# Single substitutions in a nanobody designed against a Bacillaceae transcriptional regulator

The target was a helix-turn-helix transcriptional regulator from Bacillaceae, or possibly one domain of it.

Target sequence: MDKQIDKQLIRVIKAVNNMPQSQFSEIVNISRSLLEKIEAGIMPVTENTALKIRNVFDLDAEKTEHVKRTIELLDLEKRMYQTRKINR

Starting nanobody (numbered sequentially along the chain): DVQLQESGGGLVQAGGSLRLSCAASGSIRSIKMIGWWRQAPGKEREFVARIMNGSDIYLADSVKGRFTISIDSAENTLALQMNRLKPEDTAVYYCFAIRGSLYWGQGTQVTVSS

The two are predicted to dock like this:
Amino acid sequence: MDKQIDKQLIRVIKAVNNMPQSQFSEIVNISRSLLEKIEAGIMPVTENTALKIRNVFDLDAEKTEHVKRTIELLDLEKRMYQTRKINR
Amino acid sequence: DVQLQESGGGLVQAGGSLRLSCAASGSIRSIKMIGWWRQAPGKEREFVARIMNGSDIYLADSVKGRFTISIDSAENTLALQMNRLKPEDTAVYYCFAIRGSLYWGQGTQVTVSS
């Protein structure tokens, strides 16, 4: 369940690699229109699309879970930073 | 971490040929995807060609039949043979690699005069 490729993971991959949508779609071999719809929340990430992304970035279940935990940790650190800033 | 260095760019007349090379740190065979993007002045980067898993070749339609991409495992280099060059091929050519993350070279200028 939490091991699926979703739009948030796609955004992280793009951000870490400084990839605009046009680059990501070409590299993964999906249409730019489909990627736009996925990121807008209009279309889900199908299994076929997820497979293409996993294959290109070598994202197995363990690596996917690691990236998602990293996102969660960064979000926690951001909240702790904002709390520290408020309490100053 | 993959370090990439391009060479072989230059000035050539339309209809001519150039061969670009990209030296990679580490074994080039271990890289999931390696290839070329290009960027013309005032435009976004454009995909040119790539090799996936060391043997799966894909070229953009605009260069198919004119460009050839290959790996020299002994020299640990990627090559792009560019034939029948046109002025619209004028760009900075970037070597790229994907090995978990995306890595770029510094780029090499190709200028095709009419």
């Amino acid at each position: 369940m939490d091991k699926q490729i979703d739009k948030q993971l796609i955004r992280v991959i793009k951000a870490v690699n400084n990839m605009p949508q046009s680059q990501f779609s070409e590299i993964v071999n999906i249409s730019r229109s489909l990627l736009e719809k996925i990121e807008a929340g209009i279309m889900p990430v199908t299994e076929n699309t997820a497979l293409k992304i996993r294959n290109v970035f070598d994202l197995d279940a363990e690596k996917t879970e690691h990236v998602k935990r990293t996102i969660e940790l960064l979000d926690l650190e951001k909240r702790m930073y904002q709390t520290r800033k408020i309490n100053r | 971490d993959v370090q990439l260095q391009e060479s072989g760019g230059g000035l050539v007349q339309a209809g001519g040929s150039l061969r670009l090379s990209c030296a990679a740190s580490g074994s080039i065979r271990s890289i999931k995807m390696i290839g070329w993007w290009r960027q013309a002045p005032g435009k976004e980067r454009e995909f040119v060609a790539r090799i996936m898993n060391g043997s799966d070749i894909y070229l953009a339609d605009s260069v198919k039949g004119r460009f050839t991409i290959s790996i020299d495992s002994a020299e640990n280099t990627l090559a792009l043979q560019m034939n029948r060059l046109k002025p619209e091929d004028t760009a900075v050519y970037y070597c790229f690699a994907i090995r978990g993350s995306l890595y770029w070279g510094q780029g090499t200028q190709v200028t095709v005069s009419s």

All structures and binding outcomes described here were predicted by computation, and none was measured experimentally.

## Step 1: L102Y

Introduced into the starting design, which served as the first parent, L102Y produced a predicted loss in binding. The substitution replaced an aliphatic side chain in CDR3 with a larger aromatic one carrying a hydroxyl group. Neither sequence could be placed reliably on the target, so the loss could not be traced to a contact. The parent was retained.

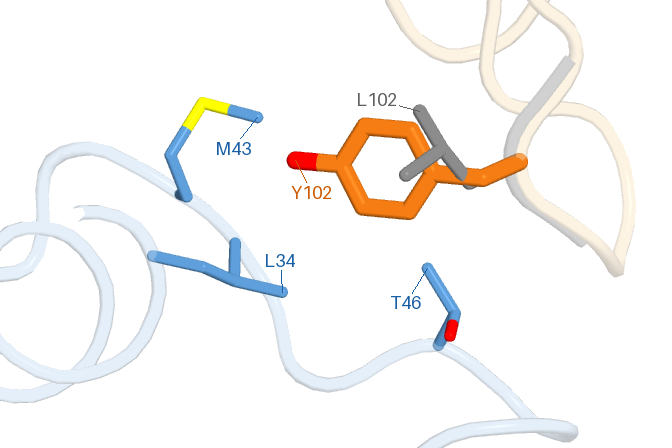
L102Y near target Leu34, Met43 and Thr46, with the old binder laid onto the new pose; in all close-ups the old side chain is gray, the new one orange and target residues blue. Here and below, any dashes link polar atoms that lie close in one sampled model; the text counts only contacts that most of the models share.

## Step 2: I98S

For predicted binding, I98S was harmful. Serine at this CDR3 position removed most of a branched hydrophobic side chain and added a polar group. Less nonpolar surface was therefore available for burial, although the docking of both designs was too uncertain to show whether this was the cause. Ile98 was kept.

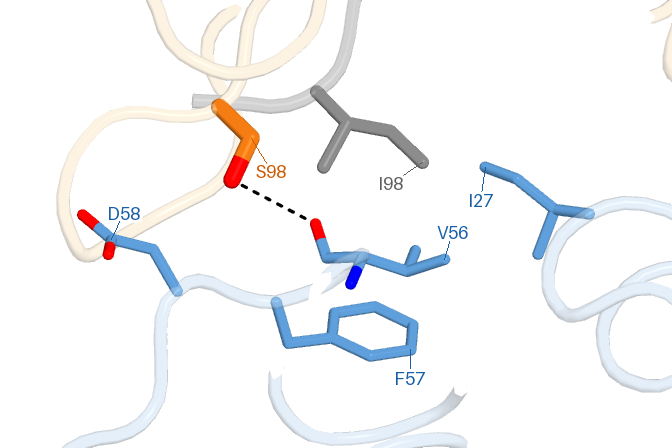
I98S with target Ile27, Val56, Phe57 and Asp58.

## Step 3: K32I

The next substitution, K32I in CDR1, weakened modelled binding. It exchanged a flexible, positively charged side chain for a branched one incapable of hydrogen bonding. No dependable binding geometry emerged with either residue, and the variant was discarded.

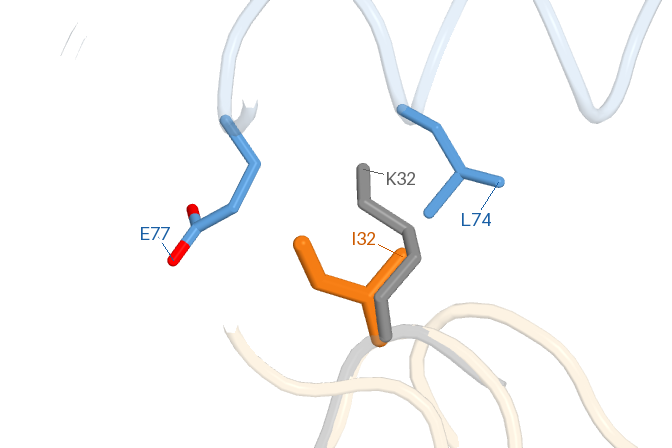
K32I near target Leu74 and Glu77, with the old binder laid onto the new pose.

## Step 4: L102Q

Evaluation of L102Q returned a predicted loss. Glutamine offered a polar amide in place of the hydrophobic tip of leucine in CDR3. The position of the nanobody on the target remained unresolved, leaving the result without a structural explanation. The parent was unchanged.

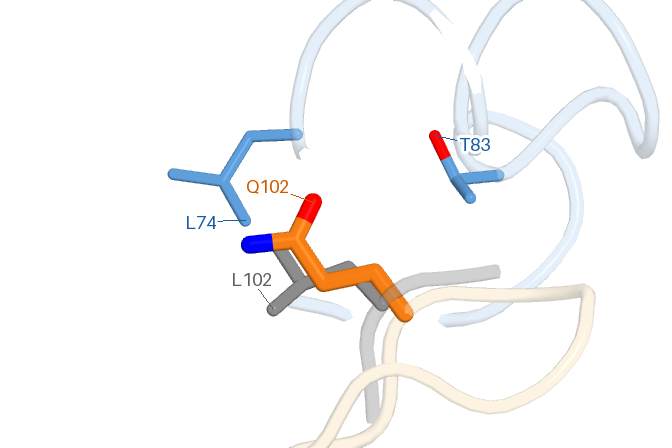
L102Q near target Leu74 and Thr83, with the old binder laid onto the new pose.

## Step 5: L102F

Bearing L102F, the nanobody was predicted to bind less strongly. Phenylalanine preserved hydrophobicity but changed the size and shape of the side chain, and again no reliable complex was obtained. Since tyrosine, glutamine and phenylalanine had all fared worse, the position may have favored the particular shape of leucine, which was retained.

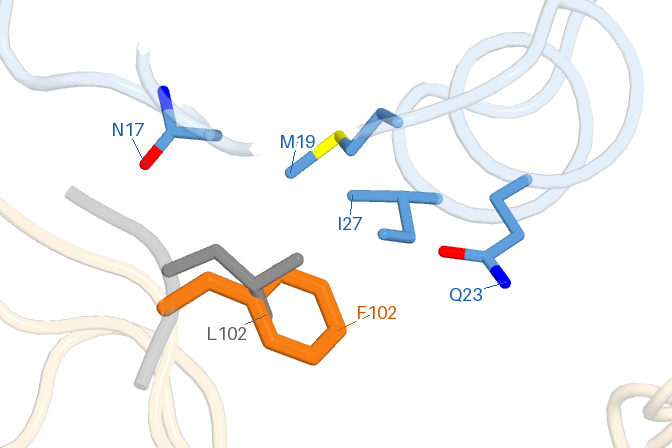
L102F with target Asn17, Met19, Gln23 and Ile27.

## Step 6: K32R

In the same parent, K32R produced a loss in computed binding. Arginine kept the positive charge in CDR1 but carried it on a broader, planar guanidinium group. Charge alone thus appeared insufficient to replace lysine, though neither design docked clearly enough to show why. The substitution was not kept.

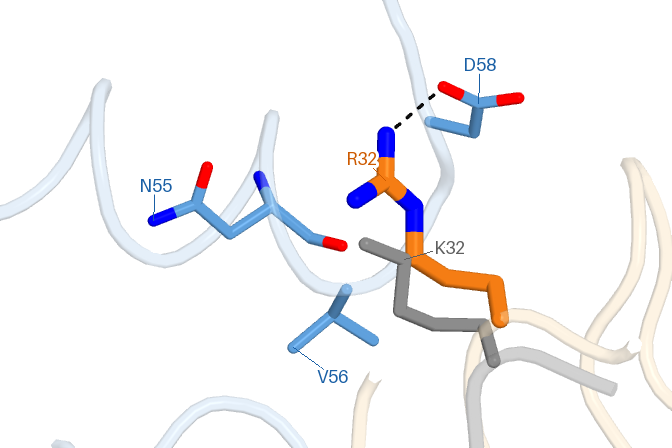
K32R with target Asn55, Val56 and Asp58.

## Step 7: N53D

For predicted binding, N53D was highly beneficial. Converting this CDR2 amide to a carboxylate added a negative charge with little change in size. Whereas the parent had no well-defined placement, the variant adopted one in which contacts could be assigned.

Asp53 itself made no persistent contact with the target, so direct interactions did not account for the large gain. An effect on loop conformation or on overall charge balance was possible but not established. The N53D variant became the parent.

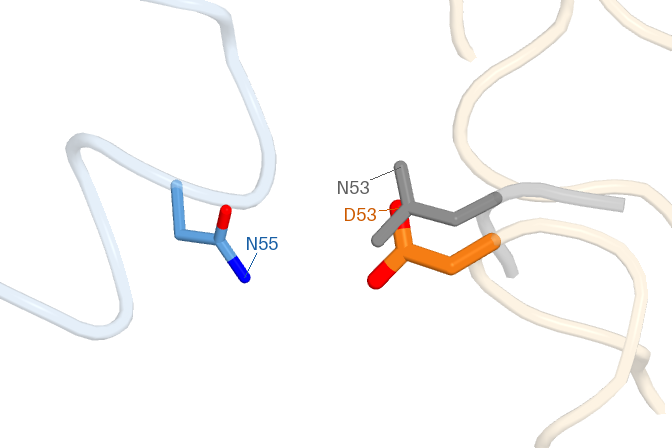
N53D with target Asn55.

## Step 8: S55T

The CDR2 substitution S55T left modelled binding essentially unchanged. Threonine preserved the hydroxyl group and added a methyl group. Neither residue engaged the target consistently, so the extra carbon presumably had nothing to pack against. The parent kept Ser55.

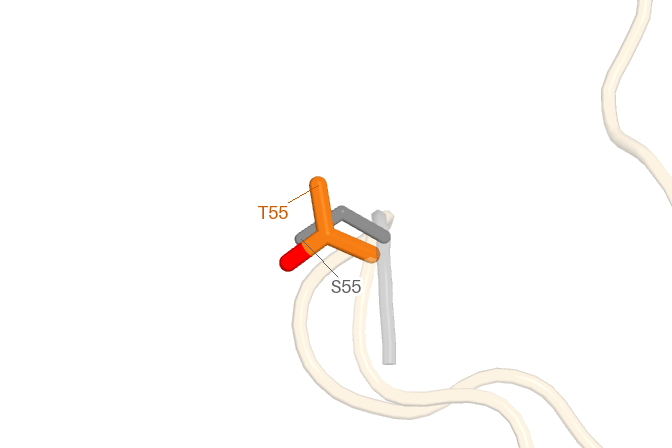
S55T, with no target residue close enough to be drawn.

## Step 9: I98S

Evaluated in the Asp53 parent, I98S gave a large predicted loss. In that parent, Ile98 of CDR3 rested against target Ile27, Val56 and Phe57, three nonpolar residues in helical segments. With serine, the complex no longer had a reliable geometry.

Isoleucine was well suited to this patch, because burying its branched hydrocarbon would shield the target's hydrophobic side chains from water. Serine was probably too short and too polar to do the same. The result agreed in direction with step 2, and Ile98 was retained.

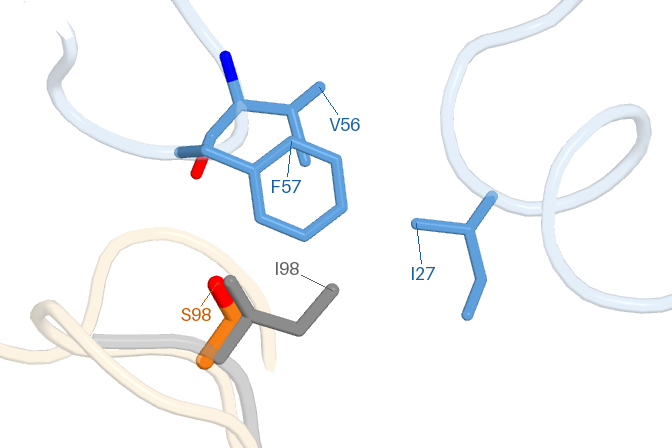
I98S with target Ile27, Val56 and Phe57, with the variant laid onto the parent's pose.

## Step 10: G100M

With G100M, the nanobody was expected to bind much less strongly. Gly100, also in CDR3, had only grazed target Phe57 and Asp58, and the methionine variant could not be docked with confidence.

Such slight contact was unlikely to explain the size of the loss. Glycine permits backbone angles that are unfavorable for other residues and takes up very little room, so methionine may have distorted the loop or crowded the target surface. Gly100 remained in the parent.

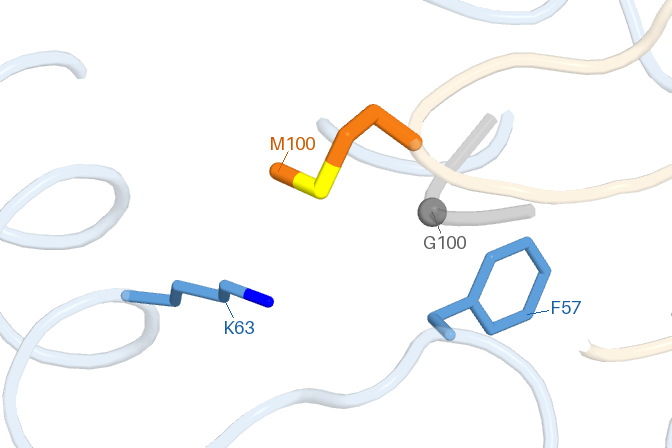
G100M with target Phe57 and Lys63.

## Step 11: G54N

Introduced into the parent, G54N produced a gain in predicted binding. Neither glycine nor asparagine at this CDR2 position held a lasting contact with the target, but interactions appeared elsewhere. Nanobody Arg50 formed a salt bridge with target Glu26 and a hydrogen bond to its backbone, while nanobody Phe96 packed against target Ile27.

The benefit therefore seemed indirect. Asparagine is often accommodated in turns, and it may have favored a CDR2 conformation that brought Arg50 toward the acidic side chain. The variant, carrying N53D and G54N, became the parent.

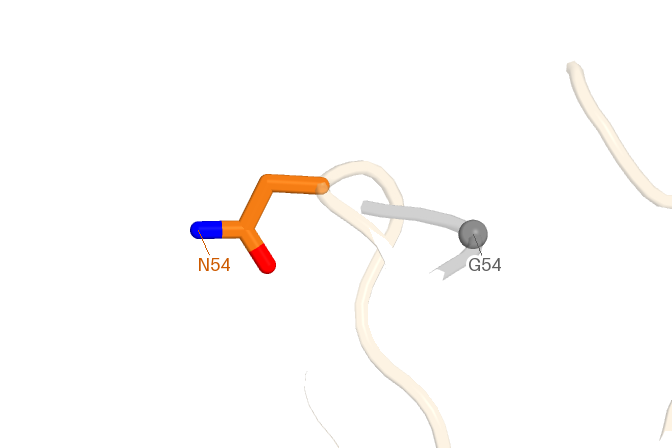
G54N, with the old binder laid onto the new pose and no target residue close enough to be drawn.

## Step 12: K32N

For computed binding, K32N was severely harmful. In the parent, Lys32 of CDR1 hydrogen-bonded to both the side chain and the backbone of target Asn55, and lay against Asn55 and Val56. The asparagine variant had no dependable placement.

Lysine combined a hydrocarbon stem suited to packing with a terminal amine able to donate hydrogen bonds. Asparagine could also donate, but it was shorter and uncharged, and probably could not fill both roles. Lys32 was kept.

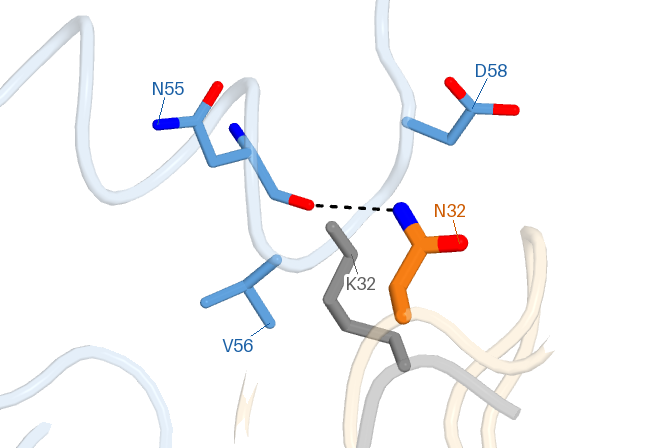
K32N with target Asn55, Val56 and Asp58.

## Step 13: R50P

The substitution R50P sharply reduced modelled binding. Arg50 of CDR2 had supplied the salt bridge to target Glu26 and the hydrogen bond to that residue's backbone. With proline, the arrangement of the complex became uncertain.

Proline offered neither a charge nor a hydrogen-bond donor, and its ring may also have disturbed the strand leading into the loop. This variant could not distinguish the loss of contacts from damage to the local fold. The parent was retained.

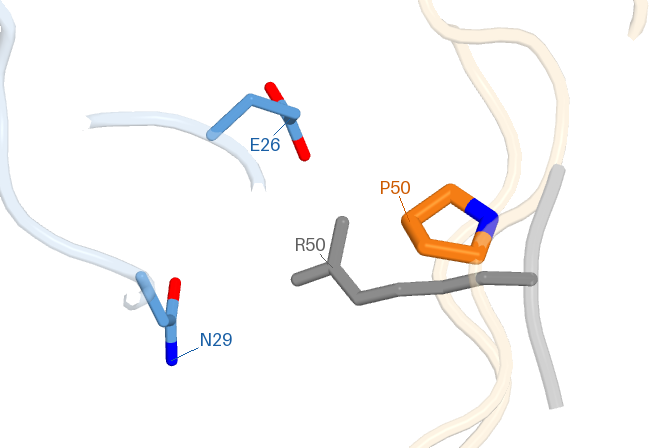
R50P with target Glu26 and Asn29, with the variant laid onto the parent's pose.

## Step 14: K32R

Evaluation of K32R in the current parent returned a large predicted loss. The parent's Lys32 hydrogen-bonded to target Asn55 and packed against Asn55 and Val56, whereas the arginine variant did not settle into a credible pose.

Arginine had ample length, positive charge and hydrogen-bond donors, so these properties were evidently not enough. Together with the isoleucine and asparagine results, this suggested a need for the specific reach and compact amine of lysine. The substitution was rejected, as in step 6.

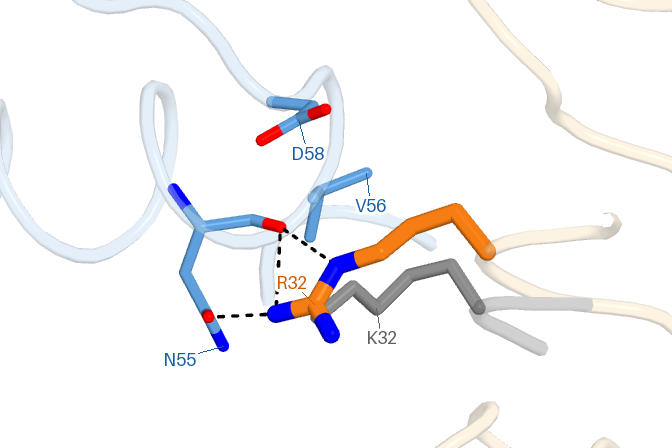
K32R with target Asn55, Val56 and Asp58.

## Step 15: Y58K

Bearing Y58K, the nanobody was predicted to bind more strongly. Tyr58 of CDR2 had made only marginal contact with target Asn29, a loop residue. Lys58 instead formed a salt bridge with target Glu26, an interaction suited to its flexible chain and positive charge.

The interface also shifted elsewhere. Nanobody Ile98 gained packing against target Phe57 relative to the parent, while Arg50 lost both interactions with Glu26 and Phe96 lost its contact with target Ile27. Lys58 thus replaced Arg50 as the partner of Glu26, and the net gain may have reflected a better overall fit. The variant became the parent.

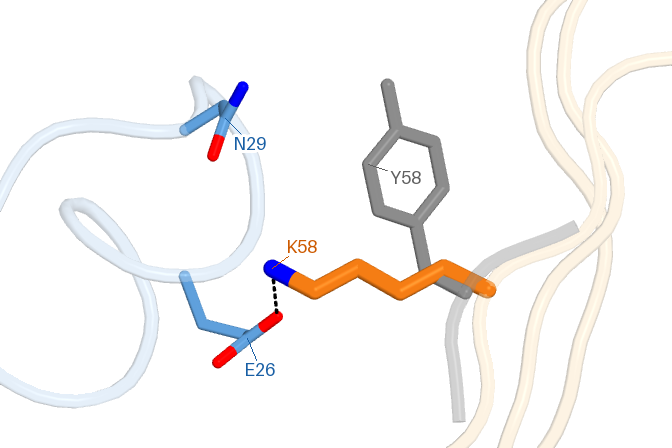
Y58K with target Glu26 and Asn29.

## Step 16: R29S

In this parent, R29S produced no appreciable change in predicted binding. A long cationic side chain in CDR1 gave way to a small neutral one, but neither made sustained contact with the target. The position appeared to lie outside the interface, and Arg29 was left in place.

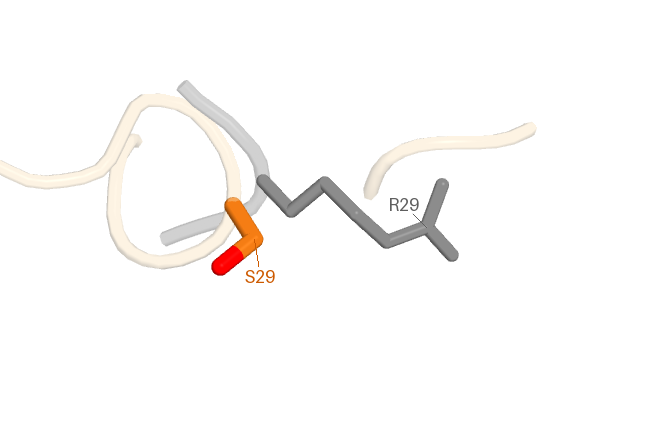
R29S, with no target residue close enough to be drawn.

## Step 17: S55T

For modelled binding, S55T was inconsequential. As in step 8, neither serine nor threonine maintained a contact with the target. The intervening substitutions in CDR2 had apparently given the added methyl group no role, and the parent was retained.

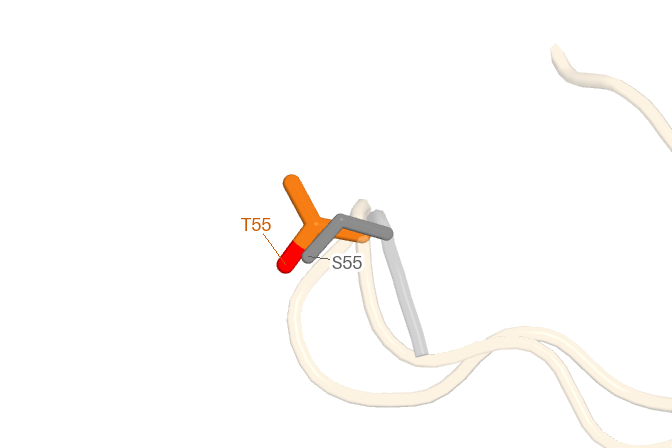
S55T, with no target residue near enough to be shown.

## Final design and preferences of the target

The best design was the one obtained in step 15, carrying N53D, G54N and Y58K. It was predicted to bind far better than the starting nanobody, although its interface was modelled with only moderate confidence.

Final sequence: DVQLQESGGGLVQAGGSLRLSCAASGSIRSIKMIGWWRQAPGKEREFVARIMDNSDIKLADSVKGRFTISIDSAENTLALQMNRLKPEDTAVYYCFAIRGSLYWGQGTQVTVSS

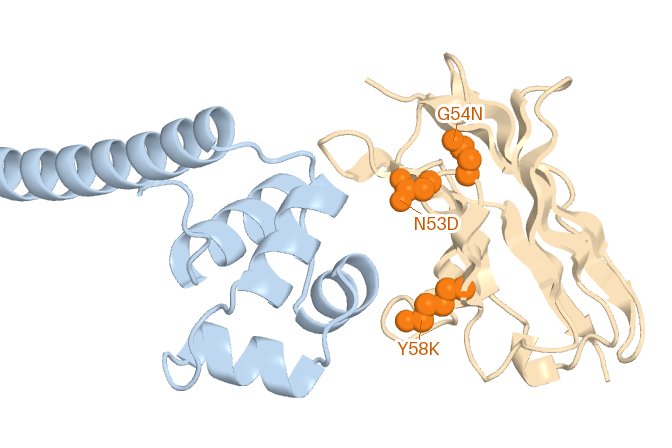
The whole final complex, with the target in pale blue, the nanobody in pale orange and side chains that differ from the start as orange spheres.

The predictions favored hydrophobic coverage of target Ile27, Val56 and Phe57. Nanobody Ile98 packed against all three, and Met33 against Ile27 and Val56. Leu102 lay against target Asn17 and Met19 and hydrogen-bonded to Asn17 through its own backbone. Framework residues extended the surface, with Trp37 on target Gln23 and Glu26, Phe47 on Glu26, and Trp104 on Gln23. Met33 and these framework residues were never varied, so their importance rested on the model alone.

Polar contacts were best served by two lysines. Nanobody Lys32 hydrogen-bonded to and packed against target Asn55, and Lys58 paired with target Glu26. Asp53 and Asn54 in CDR2 were favored despite making no stable contact, whereas the substitutions tried at nanobody positions 29 and 55 made little difference.

The predictions argued most strongly against serine at nanobody position 98, methionine in place of Gly100, proline at position 50 and replacement of Lys32, even by arginine. Aromatic residues and glutamine at position 102 were also disfavored, though only in the starting design, whose placement was uncertain. Overall, the models favored aliphatic side chains on the target's hydrophobic patch, with lysines positioned to reach its Asn55 and Glu26.